A binder for the HP0495 family protein from Helicobacter has to solve a mixed chemical problem. The site runs from a helix, through a loop, to a β-strand, and it interleaves amides and charged groups, which need hydrogen-bond partners when taken out of water, with nonpolar side chains that favor burial.

The target sequence, which may be one domain of the protein, is: MRHIEGKPNIIYPCKWEFRIIGESQERLTTIIQELVQKPYNLIIKNHSSKGRFISMHLDVEVIDETERNSIYSALSSHPEVKMVL

The starting binder, a nanobody, is: QVQLVETGGGLVQTGGSLRLSCKASGRTSGILLMGWFRQAPGKERDFVAKIRDSDGALTYADSVKGRFTISRDNASNMVYLLMNNLKPEDTAVYYCAALVRLPLSPDADELKFYWGQGTQVTVSS

Co-folded model of the target and the binder:
């Protein structure tokens, strides 16, 4: 059997961290509540600078790549979400 | 620091109805939403319904839309799940859940789910 080199394999189910950036804490929190129906943990970090953007760390268990990509797409497509990493 | 207690589970016939209740107690001022999940034997805990505290917005899983109704009494910190037209597929342990905002540090907050111990719903054919 040939060993496949290069890419790490993701073993599911696993915890996945999405990093979500936008301008309003209240709006980002509401958007996440609307789009993610699975249990999650969310860390909301204050920034010390001018407060232009809010960063959130969303940890959610995903059962496969399809679910991970679906959550990513829903979040990144929302017009009030500046970036999803 | 939030305790959730479910009541109202039981045995019911297909097509029947049942109402679940959940009482939240403890440090409830941080609750952002409450809802219900369910877990059938050998399966993961699945979303059923939720109600957002700030504006009462409701969300339902597709499998229960039109049959289940979530409601909340803010004065008593009670949340209810009225289940109509029950099917054998609805058989599960039903868990009350609350998403709670907690201070983590001066620079950060955490939103975390709290769970009840669950109440059994069994729908007989």

Structures and outcomes alike are computed rather than measured, so every statement about binding is a prediction from a modelled interface. Residues are numbered sequentially along each chain, and belong to the binder unless assigned to the target. Each trial makes one or more replacements in the template, the best design up to that point.

In the starting model, CDR3 pairs its backbone with the target's strand, CDR1 and CDR2 face the helix, and framework aromatics rest against the connecting loop.

## Trial 1: Leu99Phe

Leu99Phe, in CDR3, makes the modelled interaction weaker. Leucine packs against target Tyr40, and phenylalanine keeps that contact while also reaching target Leu42. The extra contact does not explain the loss, though a rigid ring may fit less comfortably here.

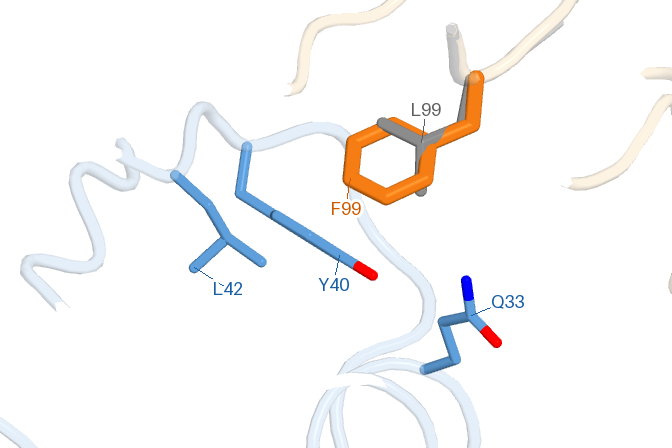
Leu99Phe near target Gln33, Tyr40 and Leu42, with the old side chain gray, the new one orange and target residues blue. Each close-up shows one of several predicted models, with close polar atoms joined by dashes; the description keeps to bonds found in a majority of the models.

## Trial 2: Leu33Gln

With Leu33Gln in CDR1, predicted binding is improved. Leucine lies against the target's own Gln33, which the new glutamine only grazes, while Arg52 gains packing against target Glu34. An amide plausibly suits this polar helix face better than a hydrocarbon does. The variant becomes the template.

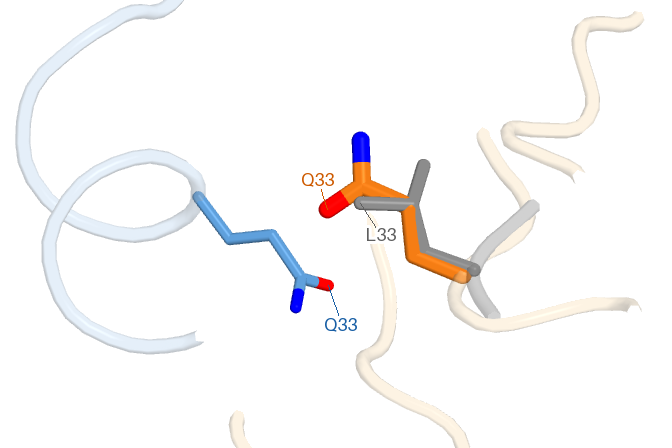
Binder replacement Leu33Gln beside target Gln33.

## Trial 3: Gln33Asp, Arg52Ile, Leu99Gly

Together, Gln33Asp, Arg52Ile and Leu99Gly make the modelled interaction much weaker. The binder shifts, and none of these positions keeps a steady contact. Gone are the salt bridge from Arg52 to target Glu34, the packing of Leu99 on target Gln33 and Tyr40, and the hydrogen bond from Lys50 to target Gln37. No single replacement can be blamed.

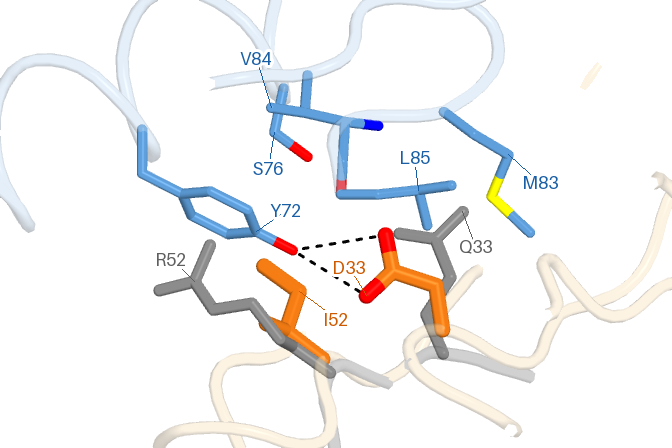
Arg52Ile and Gln33Asp, with the old binder laid onto the new pose, near target Tyr72, Ser76, Met83, Val84 and Leu85.

## Trial 4: Thr59Ser, Leu111Trp, Phe113Tyr

Predicted binding is sharply reduced by Thr59Ser in CDR2 with Leu111Trp and Phe113Tyr in CDR3. No reliable complex emerges. In the template, Thr59 only brushes target Gln37, but Leu111 packs on target Leu42 and Ile44, and Phe113 on target Pro39 and Tyr40. Added bulk at either nonpolar contact could be responsible.

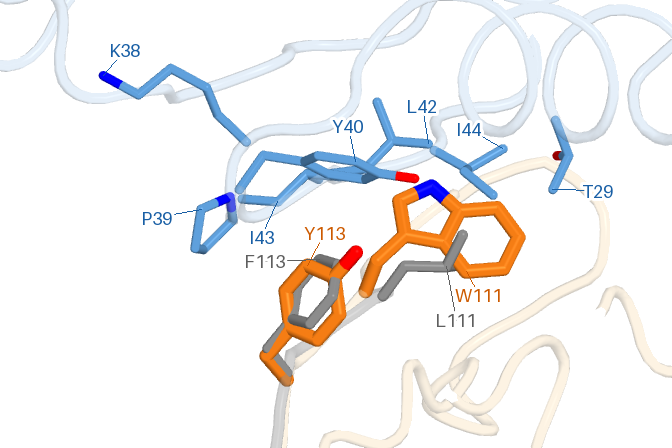
Leu111Trp and Phe113Tyr laid onto the template's pose, near target Pro39, Tyr40, Leu42 and Ile44.

## Trial 5: Arg52Ile, Asp55Asn, Ala108Thr

The modelled interaction gets stronger with Arg52Ile and Asp55Asn in CDR2 and Ala108Thr in CDR3. Isoleucine gives up the salt bridge but still packs on target Gln33 and Glu34. Asn55 hydrogen-bonds to that glutamate, whereas aspartate had no steady contact, so a neutral donor may be a better neighbor for the acid. Thr108 lightly skirts the strand where alanine packed on target Lys45.

Elsewhere, hydrogen bonds form from Gln33 to target Gln33, from Lys50 to the backbone of target Val36, and from Ser54 to target Thr30, while Leu104 leaves target Ile43. The credit belongs to the set, and all three replacements enter the template.

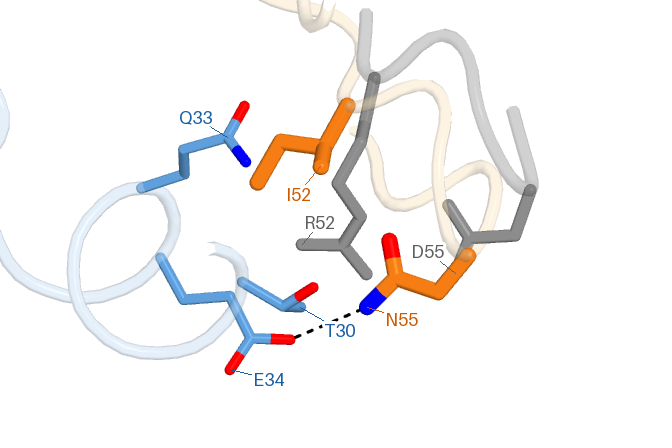
Arg52Ile and Asp55Asn beside target Thr30, Gln33 and Glu34.

## Trial 6: Leu99Tyr, Glu110Met, Leu111Trp

Combining Leu99Tyr, Glu110Met and Leu111Trp in CDR3 greatly reduces predicted binding. The binder's placement becomes uncertain. Both leucines, which pack against the target, give way to large rings, and methionine cannot reproduce the hydrogen bond from Glu110 to target Asn41. Trp111 is shared with trial 4, which makes it suspect without isolating it.

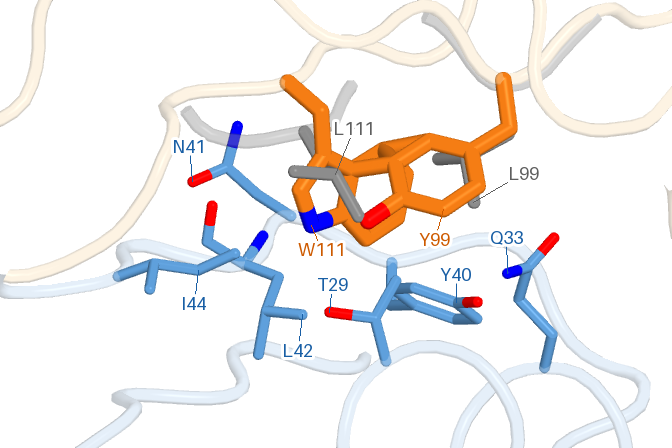
Leu111Trp and Leu99Tyr laid onto the template's pose, near target Gln33, Tyr40, Leu42 and Ile44.

## Trial 7: Ile52His

Ile52His weakens the modelled interaction. Histidine packs on target Gln33 but no longer on Glu34, and hydrogen bonds from Lys50, Ser54 and Asn55 to target Val36, Thr30 and Glu34 disappear. Leu32 gains packing on target Gln33, and Glu44 a salt bridge with target Lys38, without making up the loss. The ring probably disturbs how CDR2 sits on the helix.

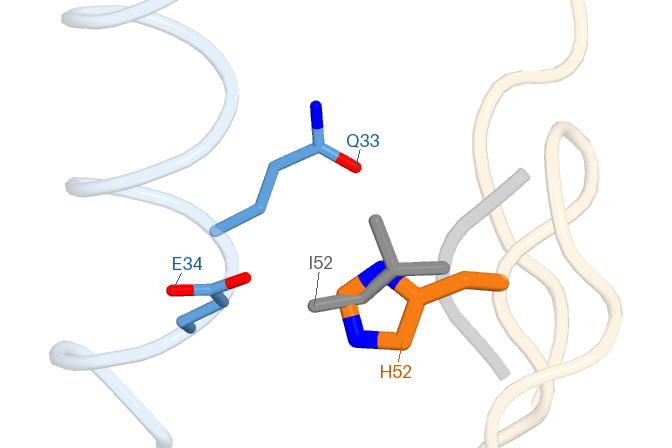
Ile52His beside target Gln33 and Glu34.

## Trial 8: Leu111Val

After Leu111Val, predicted binding is essentially unchanged. Valine retains both the backbone hydrogen bond to target Leu42 and the packing on target Leu42 and Ile44, although Glu110 stops packing on target Asn41. A smaller nonpolar side chain appears sufficient, but the template keeps leucine.

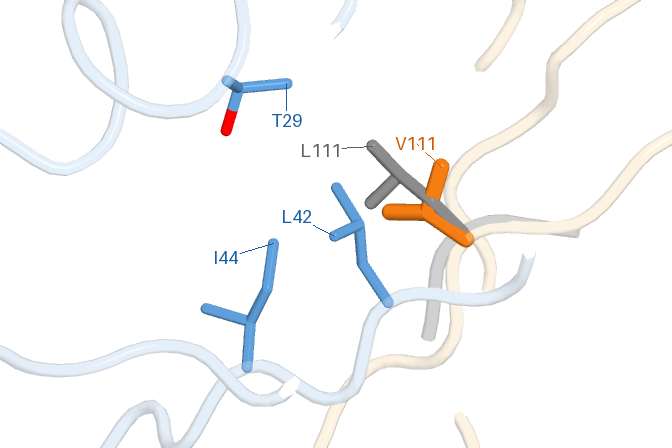
Leu111Val near target Thr29, Leu42 and Ile44.

## Trial 9: Leu32Met, Gln33Asp, Leu99Ile

Leu32Met, Gln33Asp and Leu99Ile yield a weaker modelled interaction. The backbone of Met32, in CDR1, gains a hydrogen bond to target Gln33, and Asp33 preserves the one made by glutamine. Ile99, however, packs on target Tyr40 without reaching Gln33, and Glu110 loses its packing on target Asn41. Altered branching at 99 or a new charge near the acidic helix could each contribute.

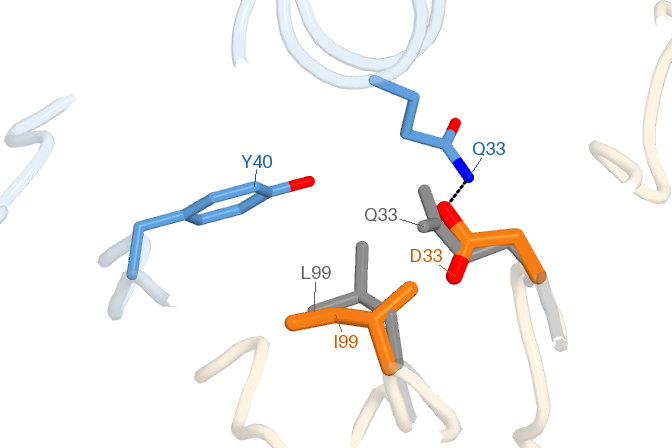
Leu99Ile and Gln33Asp near target Gln33 and Tyr40.

## Trial 10: Leu32His, Gln33Ser, Leu111Tyr

Leu32His, Gln33Ser and Leu111Tyr leave predicted binding about the same. His32 stays peripheral, and Ser33 still hydrogen-bonds to target Gln33. Tyr111 keeps its backbone bond and packing with target Leu42 but trades target Ile44 for Thr29; both it and Asp109 now hydrogen-bond to target Gln25. Position 111 can therefore house a ring, at least in this combination.

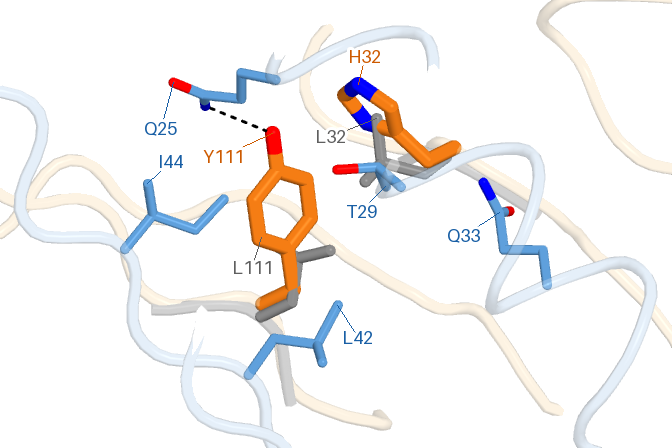
Leu111Tyr and Leu32His near target Gln25, Thr29, Gln33, Leu42 and Ile44.

## Trial 11: Arg101Thr

The modelled interaction holds steady with Arg101Thr in CDR3. Arginine only grazes target Gln25 and Thr29, and threonine has no lasting contact, while Asp109 gains a hydrogen bond to target Gln25. The positive charge seems dispensable.

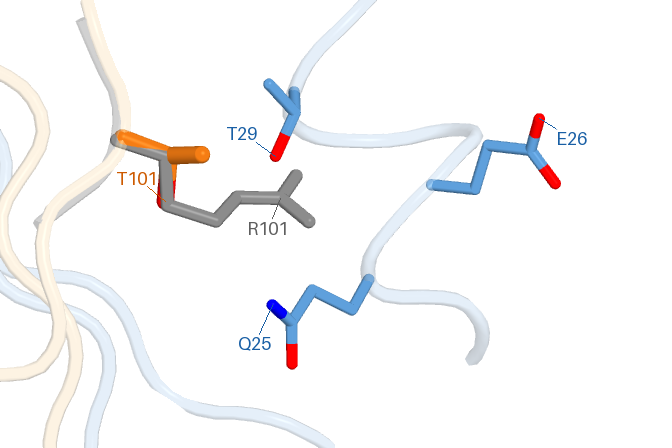
Arg101Thr near target Gln25, Glu26 and Thr29.

## Trial 12: Leu99Val, Arg101Gln, Phe113Asp

With Leu99Val, Arg101Gln and Phe113Asp, predicted binding falls steeply. The model finds no dependable arrangement. Since Arg101 appears dispensable, the likelier causes are a shorter side chain at 99 and a carboxylate replacing the ring that covers target Pro39 and Tyr40.

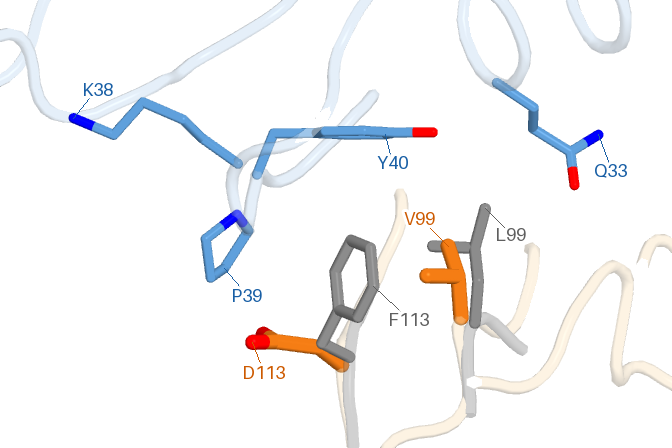
Phe113Asp and Leu99Val laid onto the template's pose, near target Gln33, Lys38, Pro39 and Tyr40.

## Trial 13: Asn55Asp, Asp107Lys, Leu111Arg

A far weaker modelled interaction follows Asn55Asp, Asp107Lys and Leu111Arg. With no trustworthy pose, the template offers the only clues. Asp55 would face the like charge of target Glu34, Lys107 reverses the charge of a CDR3 residue whose backbone pairs with target Asn46, and Arg111 brings charge to a nonpolar contact.

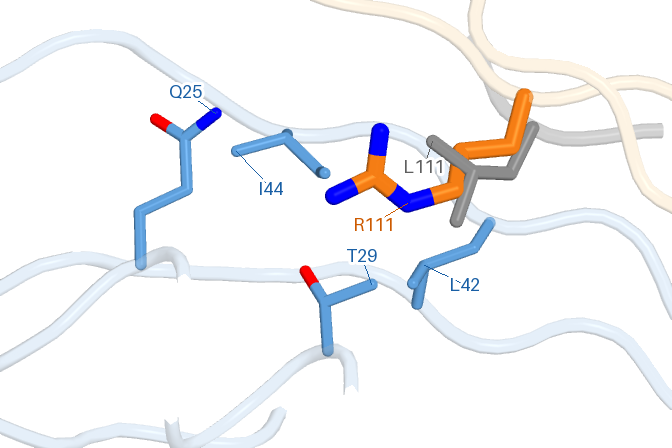
Leu111Arg laid onto the template's pose, near target Gln25, Thr29, Leu42 and Ile44.

## Trial 14: Leu111Glu

Leu111Glu reduces predicted binding severely. This replacement alone is enough to leave the complex without a credible pose. Glutamate could in principle make the same backbone bond as leucine, so the likely cost is taking a carboxylate out of water against target Leu42 and Ile44.

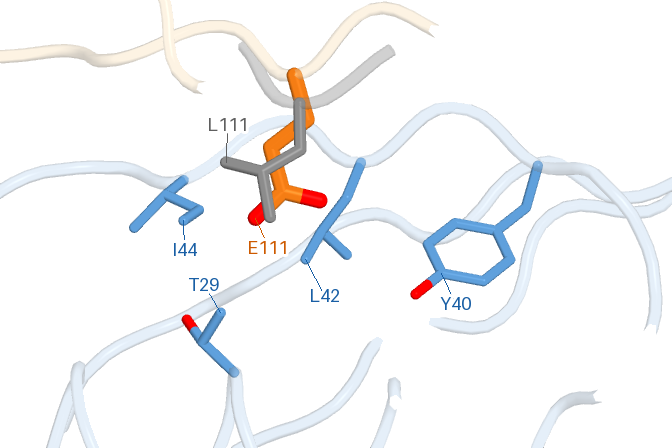
Leu111Glu laid onto the template's pose, near target Thr29, Tyr40, Leu42 and Ile44.

## Trial 15: Ile52Leu, Pro106Tyr, Glu110Leu

Ile52Leu, Pro106Tyr and Glu110Leu make no appreciable difference to predicted binding. Leu52 packs on target Gln33 only, and Tyr106, like proline, has no steady contact. Leu110 still rests on target Asn41 but loses the hydrogen bond to it and the packing on target Ile43. Those contacts seem expendable in this combination.

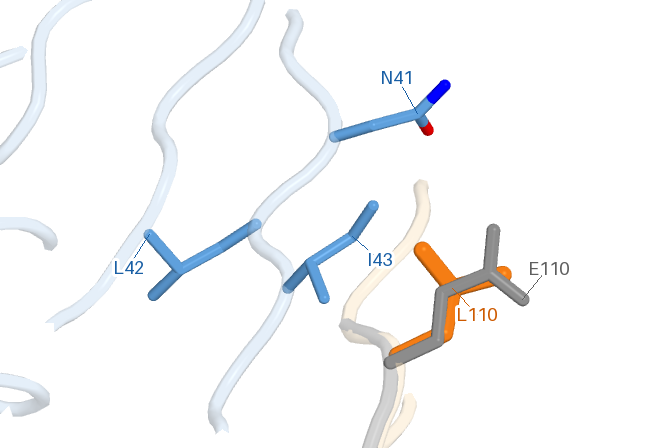
Glu110Leu beside target Asn41, Leu42 and Ile43.

## Trial 16: Pro106Phe

Pro106Phe leaves the modelled interaction much as it was. Proline has no steady contact, and the ring merely brushes target His47, probably burying too little surface to matter. Framework Glu44 also comes near the like charge of target Glu61.

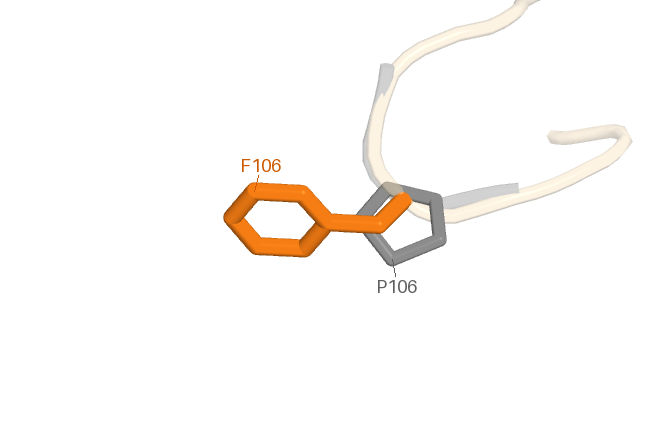
Pro106Phe, with no target residue close enough to be drawn.

## Trial 17: Gln33Ser

Predicted binding is effectively unchanged by Gln33Ser. The hydroxyl hydrogen-bonds to target Gln33 as the amide does, suggesting that neutral polarity matters more here than length.

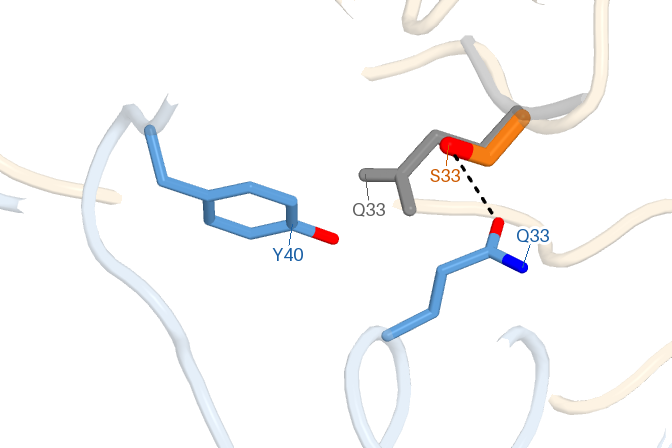
Gln33Ser near target Gln33 and Tyr40.

## Trial 18: Ile52Val, Leu99Ser, Asp109Glu

Under Ile52Val, Leu99Ser and Asp109Glu, the modelled interaction gets much weaker. The binder cannot be placed with confidence. Valine shortens a side chain that meets the helix, serine removes nonpolar bulk beside target Tyr40, and glutamate lengthens a CDR3 residue whose backbone pairs with target Ile44. Their effects cannot be separated, though every variant altering Leu99 has fared worse.

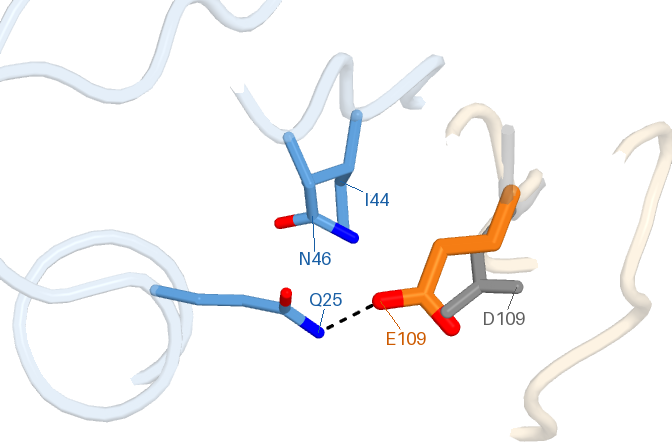
Asp109Glu laid onto the template's pose, near target Gln25, Ile44 and Asn46.

## What the predictions favor

The best design is the template from trial 5, carrying Leu33Gln, Arg52Ile, Asp55Asn and Ala108Thr. Its interface is modelled with confidence, and its predicted binding is greatly improved over the start.

Its sequence is: QVQLVETGGGLVQTGGSLRLSCKASGRTSGILQMGWFRQAPGKERDFVAKIIDSNGALTYADSVKGRFTISRDNASNMVYLLMNNLKPEDTAVYYCAALVRLPLSPDTDELKFYWGQGTQVTVSS

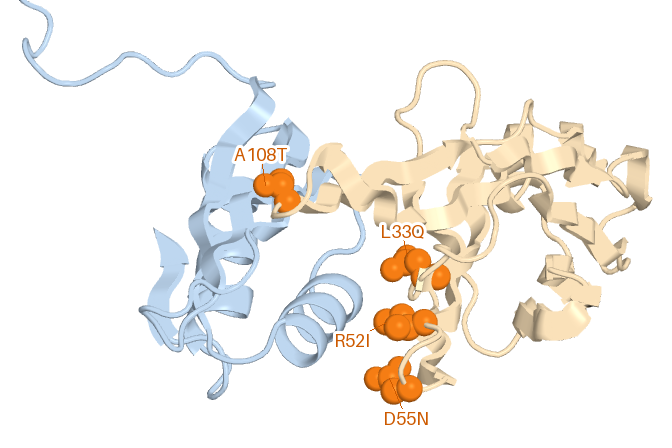
The final complex, with the target pale blue, the binder pale orange and side chains that differ from the start as orange spheres.

Along the target's strand, the predictions favor backbone pairing of Asp107, Asp109 and Leu111 with target Asn46, Ile44 and Leu42. The side chain at 111 should offer an uncharged packing surface: leucine or valine serves, as does tyrosine in one combination. At the target's loop, the design retains Phe37, Phe113 and Trp115 against Pro39 and Phe47 against Gln37, although none is tested alone. Leucine remains the preferred residue at 99, between target Gln33 and Tyr40.

At the target's helix, the predictions favor glutamine or serine at 33, isoleucine or perhaps leucine at 52, and hydrogen bonds from Lys50, Ser54 and Asn55, the last a neutral partner for target Glu34. Positions 101 and 106 appear permissive. The clearest things to avoid are glutamate at 111, histidine at 52 and phenylalanine at 99. Tryptophan or arginine at 111, aspartate at 33 or 113, and small residues at 99 also warrant caution, though the evidence against them comes only from combined replacements.